Client: My target is a VRR-NUC domain-containing protein: MREKEIEQQLIRAVRCLGGWCLKWTSPSLTGIPDRIVLLPGGKLAFVEVKAPGHKPRKLQQKRINQLQSLDFKCFVLDSTEDISRILEEVIRDGV

The starting nanobody, numbered sequentially along its chain, is: QWQLVESGGGLVQAGGSLRLSCTASGFTIRDDALGWYRQTAGNEREWVALILPSGGTRYADSVKGRFTISRDNAKNTVYLQMNSLKPEDTAVYYCTAADFRSPGYDEPYWGQGTPVTVSS

Modelled complex:
């Protein structure tokens, strides 16, 4: 399964749940996660989509760590099987 | 052929109840995220409720406390129990699913919709 197919499934699942899965970029900051997931209840997470078994590059992992230090939820998604689990965590209140 | 079929809509007086059903064929809903939307003429579909495979649920503020989403995996069906209905709940109701096994567009699967009319 290709990275794009995993991304398409994420987008579809987010839309089924009443949310938006938006692509974002920053001209001043490289290596940021490709996707912002917005779900009902003011819930937000950053998601880096990868082909199966692939890991974030070193700069991408640094950016994920920086976002997490601000208490944002970040996920690396490399399997469609993880989508439901990730979205459950985004919807859930608390730390 | 994969399908979602909604049923259970109709005409009901304000304060009444309806239970909507959405049955999937051609795929199993057990591992799917499922949702209900509604739409009035000339407007975009409005999200109503969601249910995750884990059983987690959320609701739009306009329906909290009145509507309950549930699933029956053995019947391959998701339900929307609608209580204390108001005229503003009048809409065509659609269920959705994210089938994780199909090659995908980035759009959800939609049913054909079931109309609900709530009279005063």
């Amino acid at each position: 399964m290709r990275e794009k197919e995993i991304e398409q499934q994420l987008i579809r699942a987010v839309r089924c749940l009443g949310g938006w899965c938006l692509k974002w970029t920053s001209p001043s900051l490289t290596g940021i996660p490709d996707r912002i997931v917005l779900l009902p209840g003011g819930k937000l997470a950053f998601v880096e989509v990868k082909a199966p078994g692939h890991k974030p590059r070193k700069l991408q992992q640094k950016r994920i760590n920086q976002l997490q230090s601000l208490d944002f939820k970040c996920f690396v998604l490399d399997s469609t099987e993880d989508i439901s689990r990730i979205l459950e965590e985004v919807i859930r209140d608390g730390v | 052929q994969w399908q979602l079929v909604e049923s259970g809509g109709g005409l009901v007086q304000a304060g009444g109840s309806l239970r909507l059903s959405c049955t999937a064929s051609g795929f199993t809903i057990r591992d799917d995220a499922l949702g209900w939307y509604r739409q009035t003429a000339g407007n975009e579909r409005e999200w109503v409720a969601l249910i995750l495979p884990s059983g987690g649920t959320r609701y739009a503020d306009s329906v909290k406390g009145r509507f309950t989403i549930s699933r029956d995996n053995a019947k391959n069906t998701v339900y929307l129990q609608m209580n204390s209905l108001k005229p503003e709940d009048t809409a065509v109701y659609y269920c959705t699913a994210a089938d994780f096994r199909s090659p995908g567009y980035d759009e959800p699967y939609w049913g054909q919709g079931t109309p609900v009319t709530v009279s005063s």

How does it sit?

Consultant: It lies mostly against target helices. The binder's A33, W47, L50 and L52 surround target L17, and framework Y37 hydrogen-bonds to the backbone of target R15 and G18. CDR2 reaches target S84, E88 and I91, while CDR3 covers much of the target stretch from I11 to C16. All structures and effects here are computed predictions, untested by experiment.

Client: How would you classify the effect of G56->S + Y105->S on affinity?

Consultant: Strongly enhancing, by prediction, so this design becomes the running best. In CDR2, G56 only grazes target E88, whereas serine adds a hydrogen bond to it. CDR3 position 105 keeps its backbone hydrogen bond to target R12 without the ring. Binder D99 gains a salt bridge to that arginine, and F100 a backbone bond to target T80. Neither mutation can be credited alone.

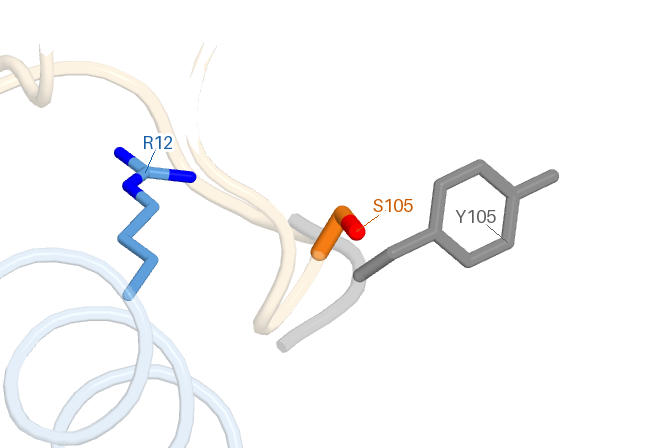
Y105->S beside target R12, with the old side chain gray, the new one orange and the target blue. These views use one predicted model apiece and draw its polar contacts as dashes; some don't hold up in repeat predictions, and the text doesn't count them.

Client: Is L34->K + S105->R tolerated without loss of affinity?

Consultant: No, predicted affinity falls sharply. Beforehand, L34 in CDR1 brushes target C16 and L17, and S105 bonds to target R12; afterward, no reliable pose emerges. Lysine may disturb a hydrophobic site, or the new arginine may repel target R12.

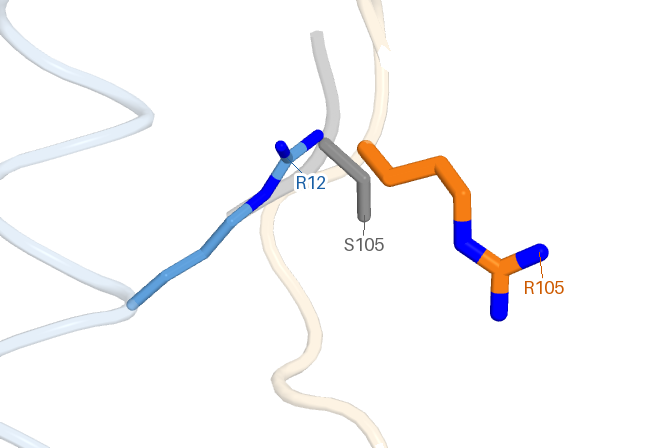
S105->R beside target R12.

Client: Would F100->Q + P108->E strengthen the grip?

Consultant: No, the modelled grip is much weaker. In CDR3, F100 rests against target A13, I83 and S84, and P108 against target R12, R15 and C16. The variant cannot be placed with confidence, so it is only an inference that polar replacements spoil this packing.

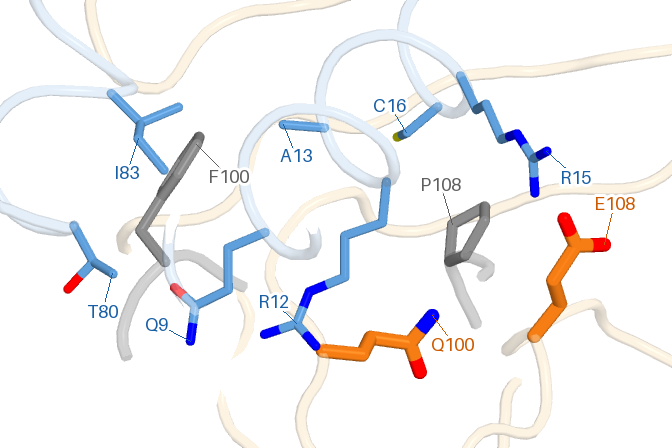
F100->Q + P108->E laid onto the earlier pose, with target R12, A13, R15, C16 and I83.

Client: Verdict on A33->V?

Consultant: Beneficial in the predictions, and it joins the running best. Alanine at this CDR1 position touches only target L17; valine also reaches target A13 and C16. Its two extra methyl groups probably fill space against this hydrophobic helix face.

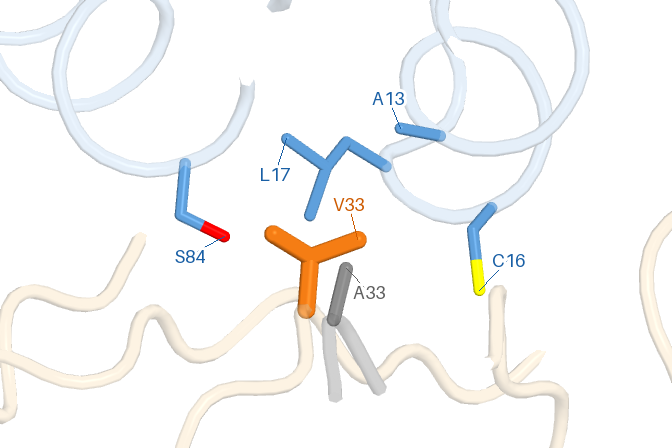
A33->V with target A13, C16, L17 and S84.

Client: In which direction does T96->F push binding?

Consultant: Steeply downward, as computed. T96, at the base of CDR3, sits against target C16. Phenylalanine yields no dependable pose, perhaps because its ring needs more room than this site offers.

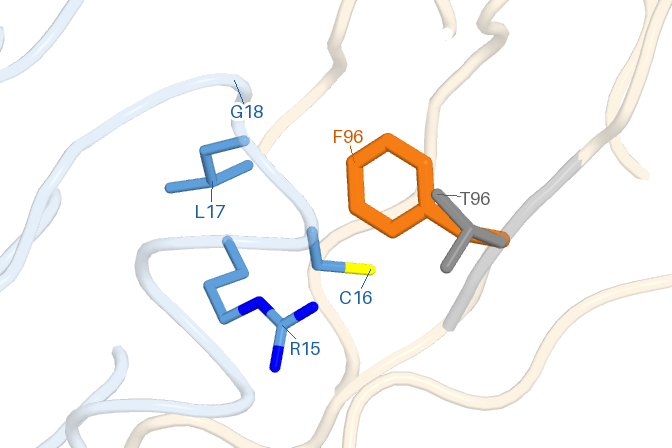
T96->F superposed on the earlier pose, with target R15, C16, L17 and G18.

Client: Does V33->S + D106->T bind better or worse than the running best?

Consultant: Far worse, by prediction. Serine merely skims target C16 and L17, giving up valine's packing. In CDR3, D106 touches target I11 and holds target R15 through a salt bridge and a backbone hydrogen bond; threonine makes no lasting contact. Either loss could matter.

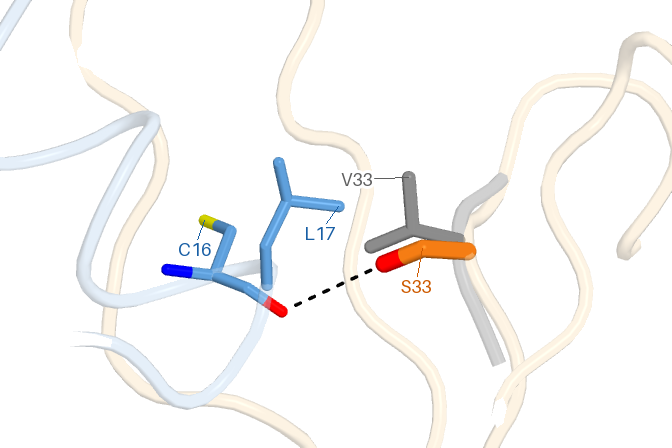
V33->S with target C16 and L17, the old binder laid onto the new pose.

Client: Is S105->G + D106->L enhancing, neutral or detrimental?

Consultant: Predicted to be severely detrimental. The original pair bonds to target R12 and R15, while the variant has no trustworthy placement. Leucine cannot form aspartate's salt bridge, and glycine may loosen the loop.

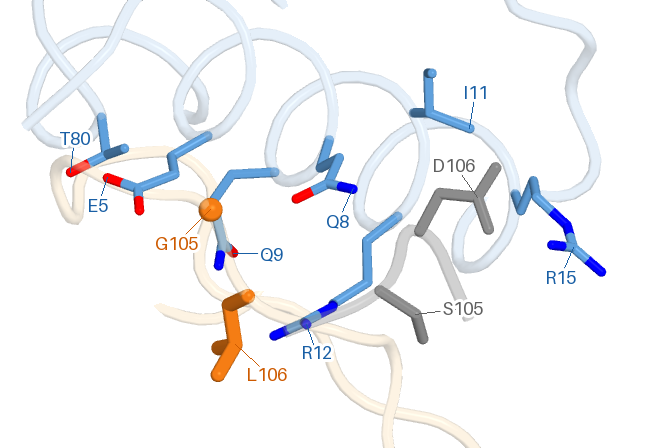
S105->G + D106->L laid onto the earlier pose, with target I11, R12 and R15.

Client: Can the binder tolerate F100->N + G104->F?

Consultant: No, a large affinity loss is expected. F100 lies against target A13 and I83, and G104, also in CDR3, lightly touches target Q8 and R12. With no convincing new pose, the cause is uncertain, though a bulky ring replacing glycine could distort the loop.

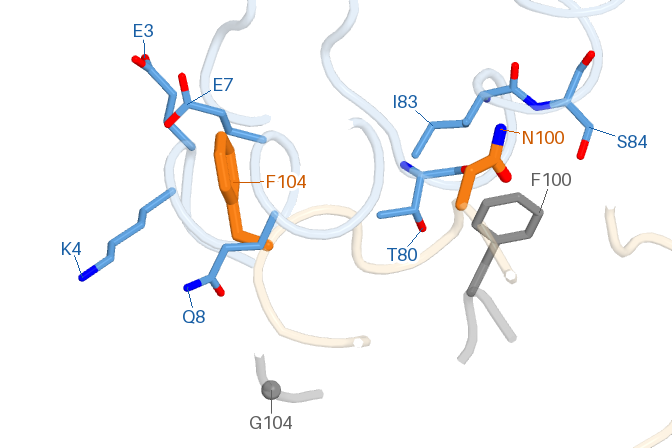
F100->N + G104->F superposed on the earlier pose, with target K4, E7, Q8, T80 and I83.

Client: Would R58->A + D99->N tighten the hold?

Consultant: No, predicted binding stays roughly level, and the running best stands. Alanine gives up CDR2 R58's packing and hydrogen bond with target I91 and its salt bridge with target D93, while N99 loses the backbone bond to target R12. Removing a positive charge near target K43 may compensate.

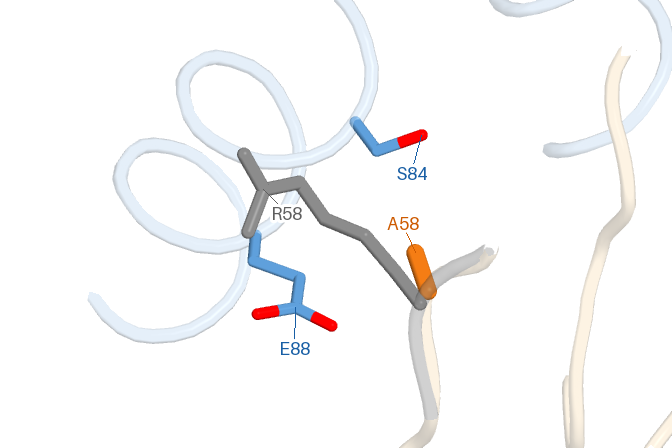
R58->A with target S84 and E88, the old binder laid onto the new pose.

Client: Your verdict on R58->Q + S102->W?

Consultant: Detrimental, as modelled. Glutamine still touches target I91 but lacks arginine's polar contacts. In CDR3, W102 keeps serine's backbone bond to target R12 and drops the one to target Q9. Binder D106 also loses its salt bridge to target R15, leaving several possible causes.

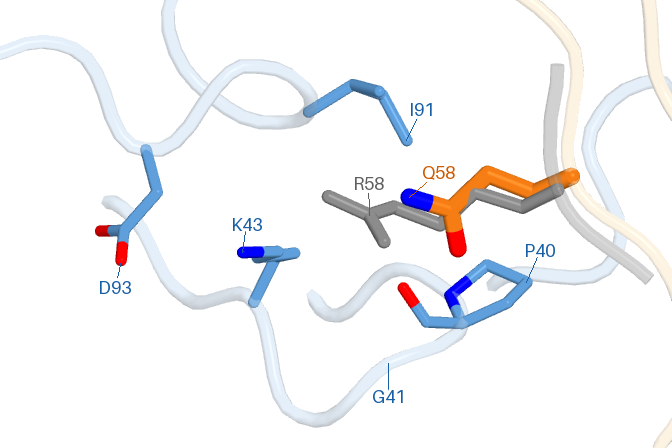
R58->Q with target P40, K43, I91 and D93.

Client: Which way does L52->F + G104->R move binding?

Consultant: Far downward in the predictions. In CDR2, F52 retains leucine's contacts with target E88 and I91 but loses target L17, and binder V33 comes away from target A13 and L17. R104 gains a backbone bond to target R12, apparently too little to offset the disrupted hydrophobic cluster.

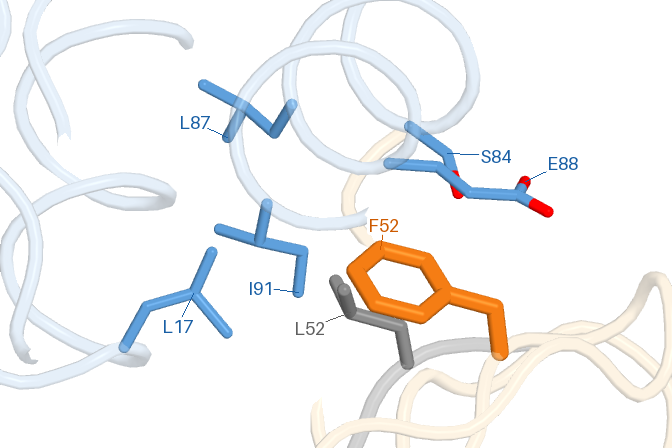
L52->F with target L17, E88 and I91.

Client: Tell me whether S102->I leaves binding better or worse than the running best.

Consultant: Neither; computed binding is about equal, so serine stays. Both residues hydrogen-bond to target Q9 and R12 through the backbone, which probably explains why this swap matters little.

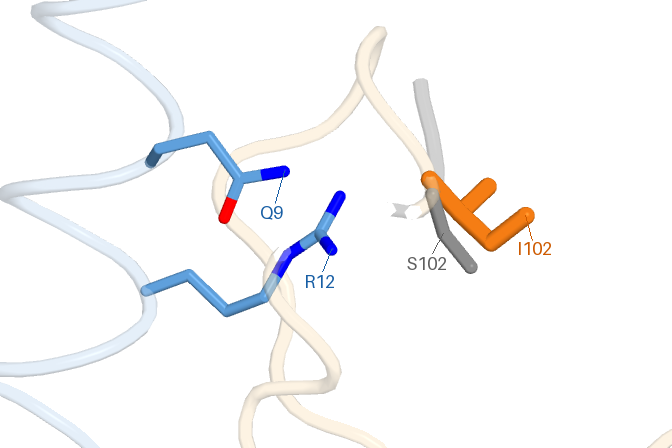
S102->I beside target Q9 and R12.

Client: How would you classify D99->G + F100->K?

Consultant: Enhancing for predicted affinity, and this design becomes the running best. Position 99 trades a backbone bond to target R12 for one to target Q9. Lysine abandons phenylalanine's packing on target A13 and I83 and only brushes target Q9 and R12. Binder Y37, W47 and S102 each lose a hydrogen bond, so the contacts do not explain the gain. Glycine might let the loop adopt an easier shape.

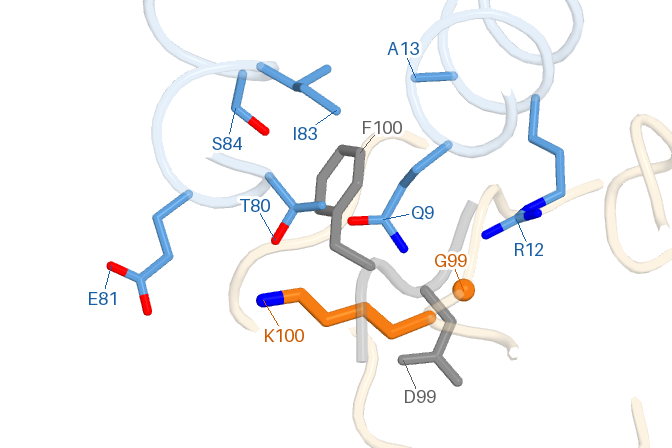
D99->G + F100->K with target Q9, R12, A13, E81 and I83.

Client: Is K100->S + S102->N tolerated?

Consultant: Yes, with expected affinity about unchanged, though neither mutation is carried forward. Position 100 remains at the fringe, grazing target Q9. N102 turns a faint contact with target R12 into packing and a backbone bond, without evident benefit.

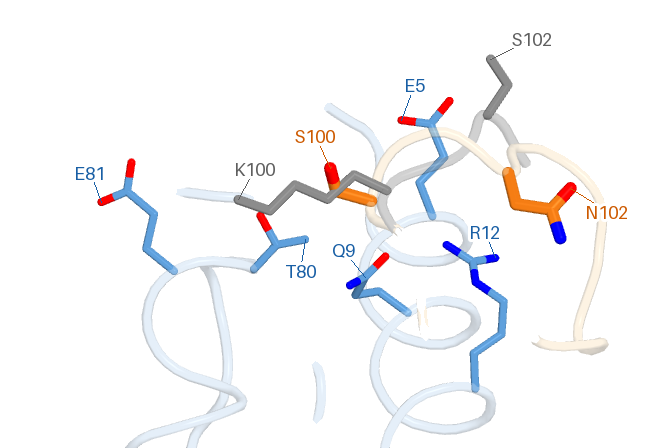
K100->S + S102->N with target E5, Q9, R12, T80 and E81.

Client: Would R58->I strengthen the grip?

Consultant: No, it weakens the modelled grip. Arginine's hold on target I91 gives way to isoleucine packing against target S84, L87 and E88. The pose shifts, separating binder V33 from target L17 and breaking Y37's bond to target R15. Since alanine is tolerated here in an earlier pair, that shift may matter more than losing arginine.

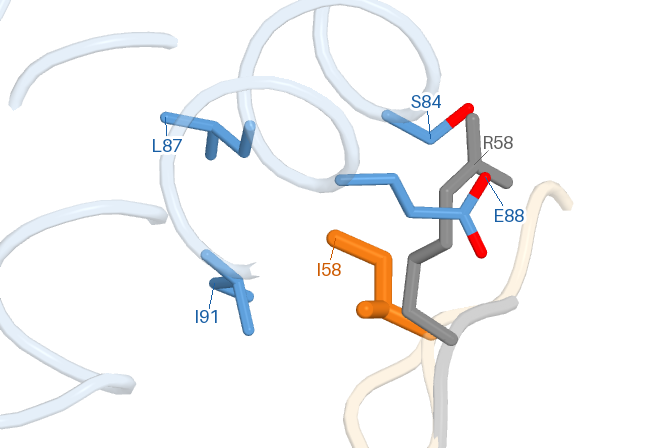
R58->I with target S84, L87, E88 and I91, the old binder laid onto the new pose.

Client: Verdict on R101->D + P108->W?

Consultant: Heavily detrimental, by prediction. R101 in CDR3 sits near the like-charged target R12, so aspartate looks chemically reasonable, yet no credible pose results. Tryptophan may not fit where compact P108 meets target R15 and C16, but the two effects cannot be separated.

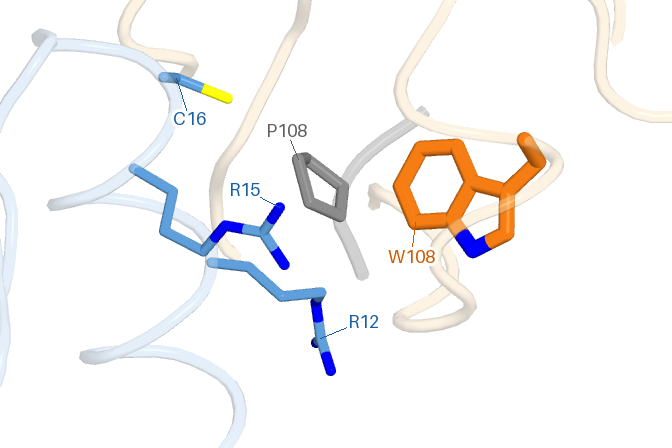
P108->W laid onto the earlier pose, with target R12, R15 and C16.

Client: In which direction does T96->R push binding?

Consultant: Sharply downward, as computed. Arginine still touches target C16, but binder A98 loses its packing on target R12 and G99 its bond to target Q9. As with phenylalanine, a large side chain may crowd the base of CDR3.

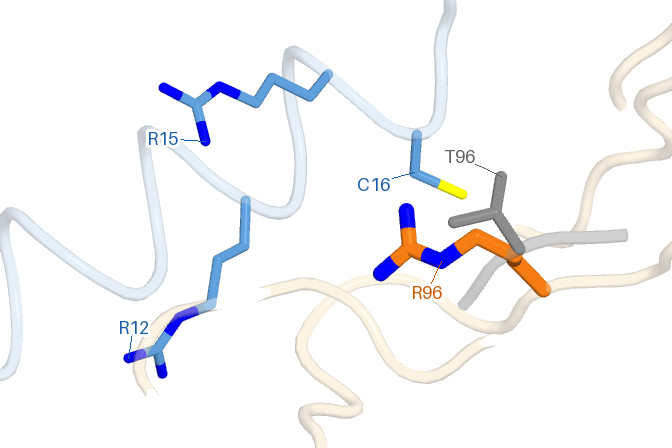
T96->R with target R12, R15 and C16.

Client: Is T96->V + R101->Q better or worse than the running best?

Consultant: Much worse in predicted binding. Valine keeps contact with target C16, and glutamine removes the like charge near target R12 without forming a stable contact. The pose shifts, and binder W47, L50 and L52 lose target G18, P40 and L17, respectively. Valine is about threonine's size, so the hydroxyl may matter, or R101 may help in a way its contacts do not show.

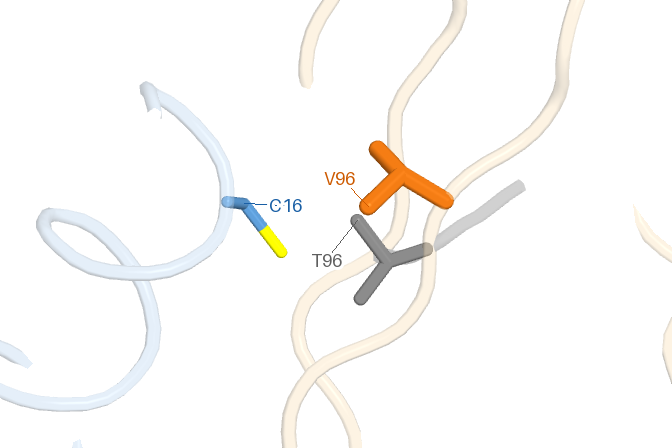
T96->V beside target C16.

Client: Is S102->E enhancing, neutral or detrimental?

Consultant: Neutral in the predictions, so the running best is unchanged. Serine now only skims target R12, and glutamate finds no steady partner, leaving little to gain or lose.

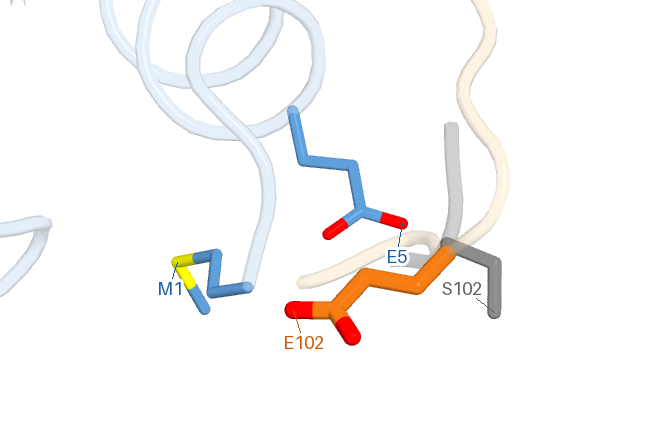
S102->E with target M1 and E5.

Client: Which design is best overall?

Consultant: The one carrying A33->V + G56->S + D99->G + F100->K + Y105->S. It is predicted to bind far better than the start, with a confidently modelled interface.

Its sequence is: QWQLVESGGGLVQAGGSLRLSCTASGFTIRDDVLGWYRQTAGNEREWVALILPSGSTRYADSVKGRFTISRDNAKNTVYLQMNSLKPEDTAVYYCTAAGKRSPGSDEPYWGQGTPVTVSS

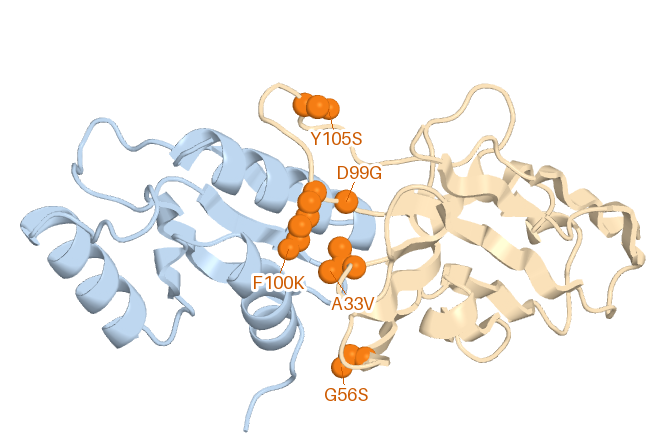
The final complex, with the target pale blue, the binder pale orange and side chains differing from the start as orange spheres.

Client: What does this target want from a binder?

Consultant: The predictions favor closely fitted hydrophobic side chains around target L17: valine at binder position 33, with W47, L50 and L52. They favor small hydrogen-bond donors at 54 and 56 facing target E88, and Y37 and R58 reaching the target backbone at R15 and I91.

In CDR3, they favor compact T96 and P108 against target C16, small residues making backbone bonds along target Q8, Q9 and R12, and an acidic side chain near target R15, a role E107 fills in the final design. Position 102 accepts varied side chains, and 100 need not be aromatic.

They argue against bulk at 96 and isoleucine at 58. Less certainly, because those mutations come in pairs, they also disfavor serine at 33, phenylalanine at 52, and replacing R101, G104, D106 or P108.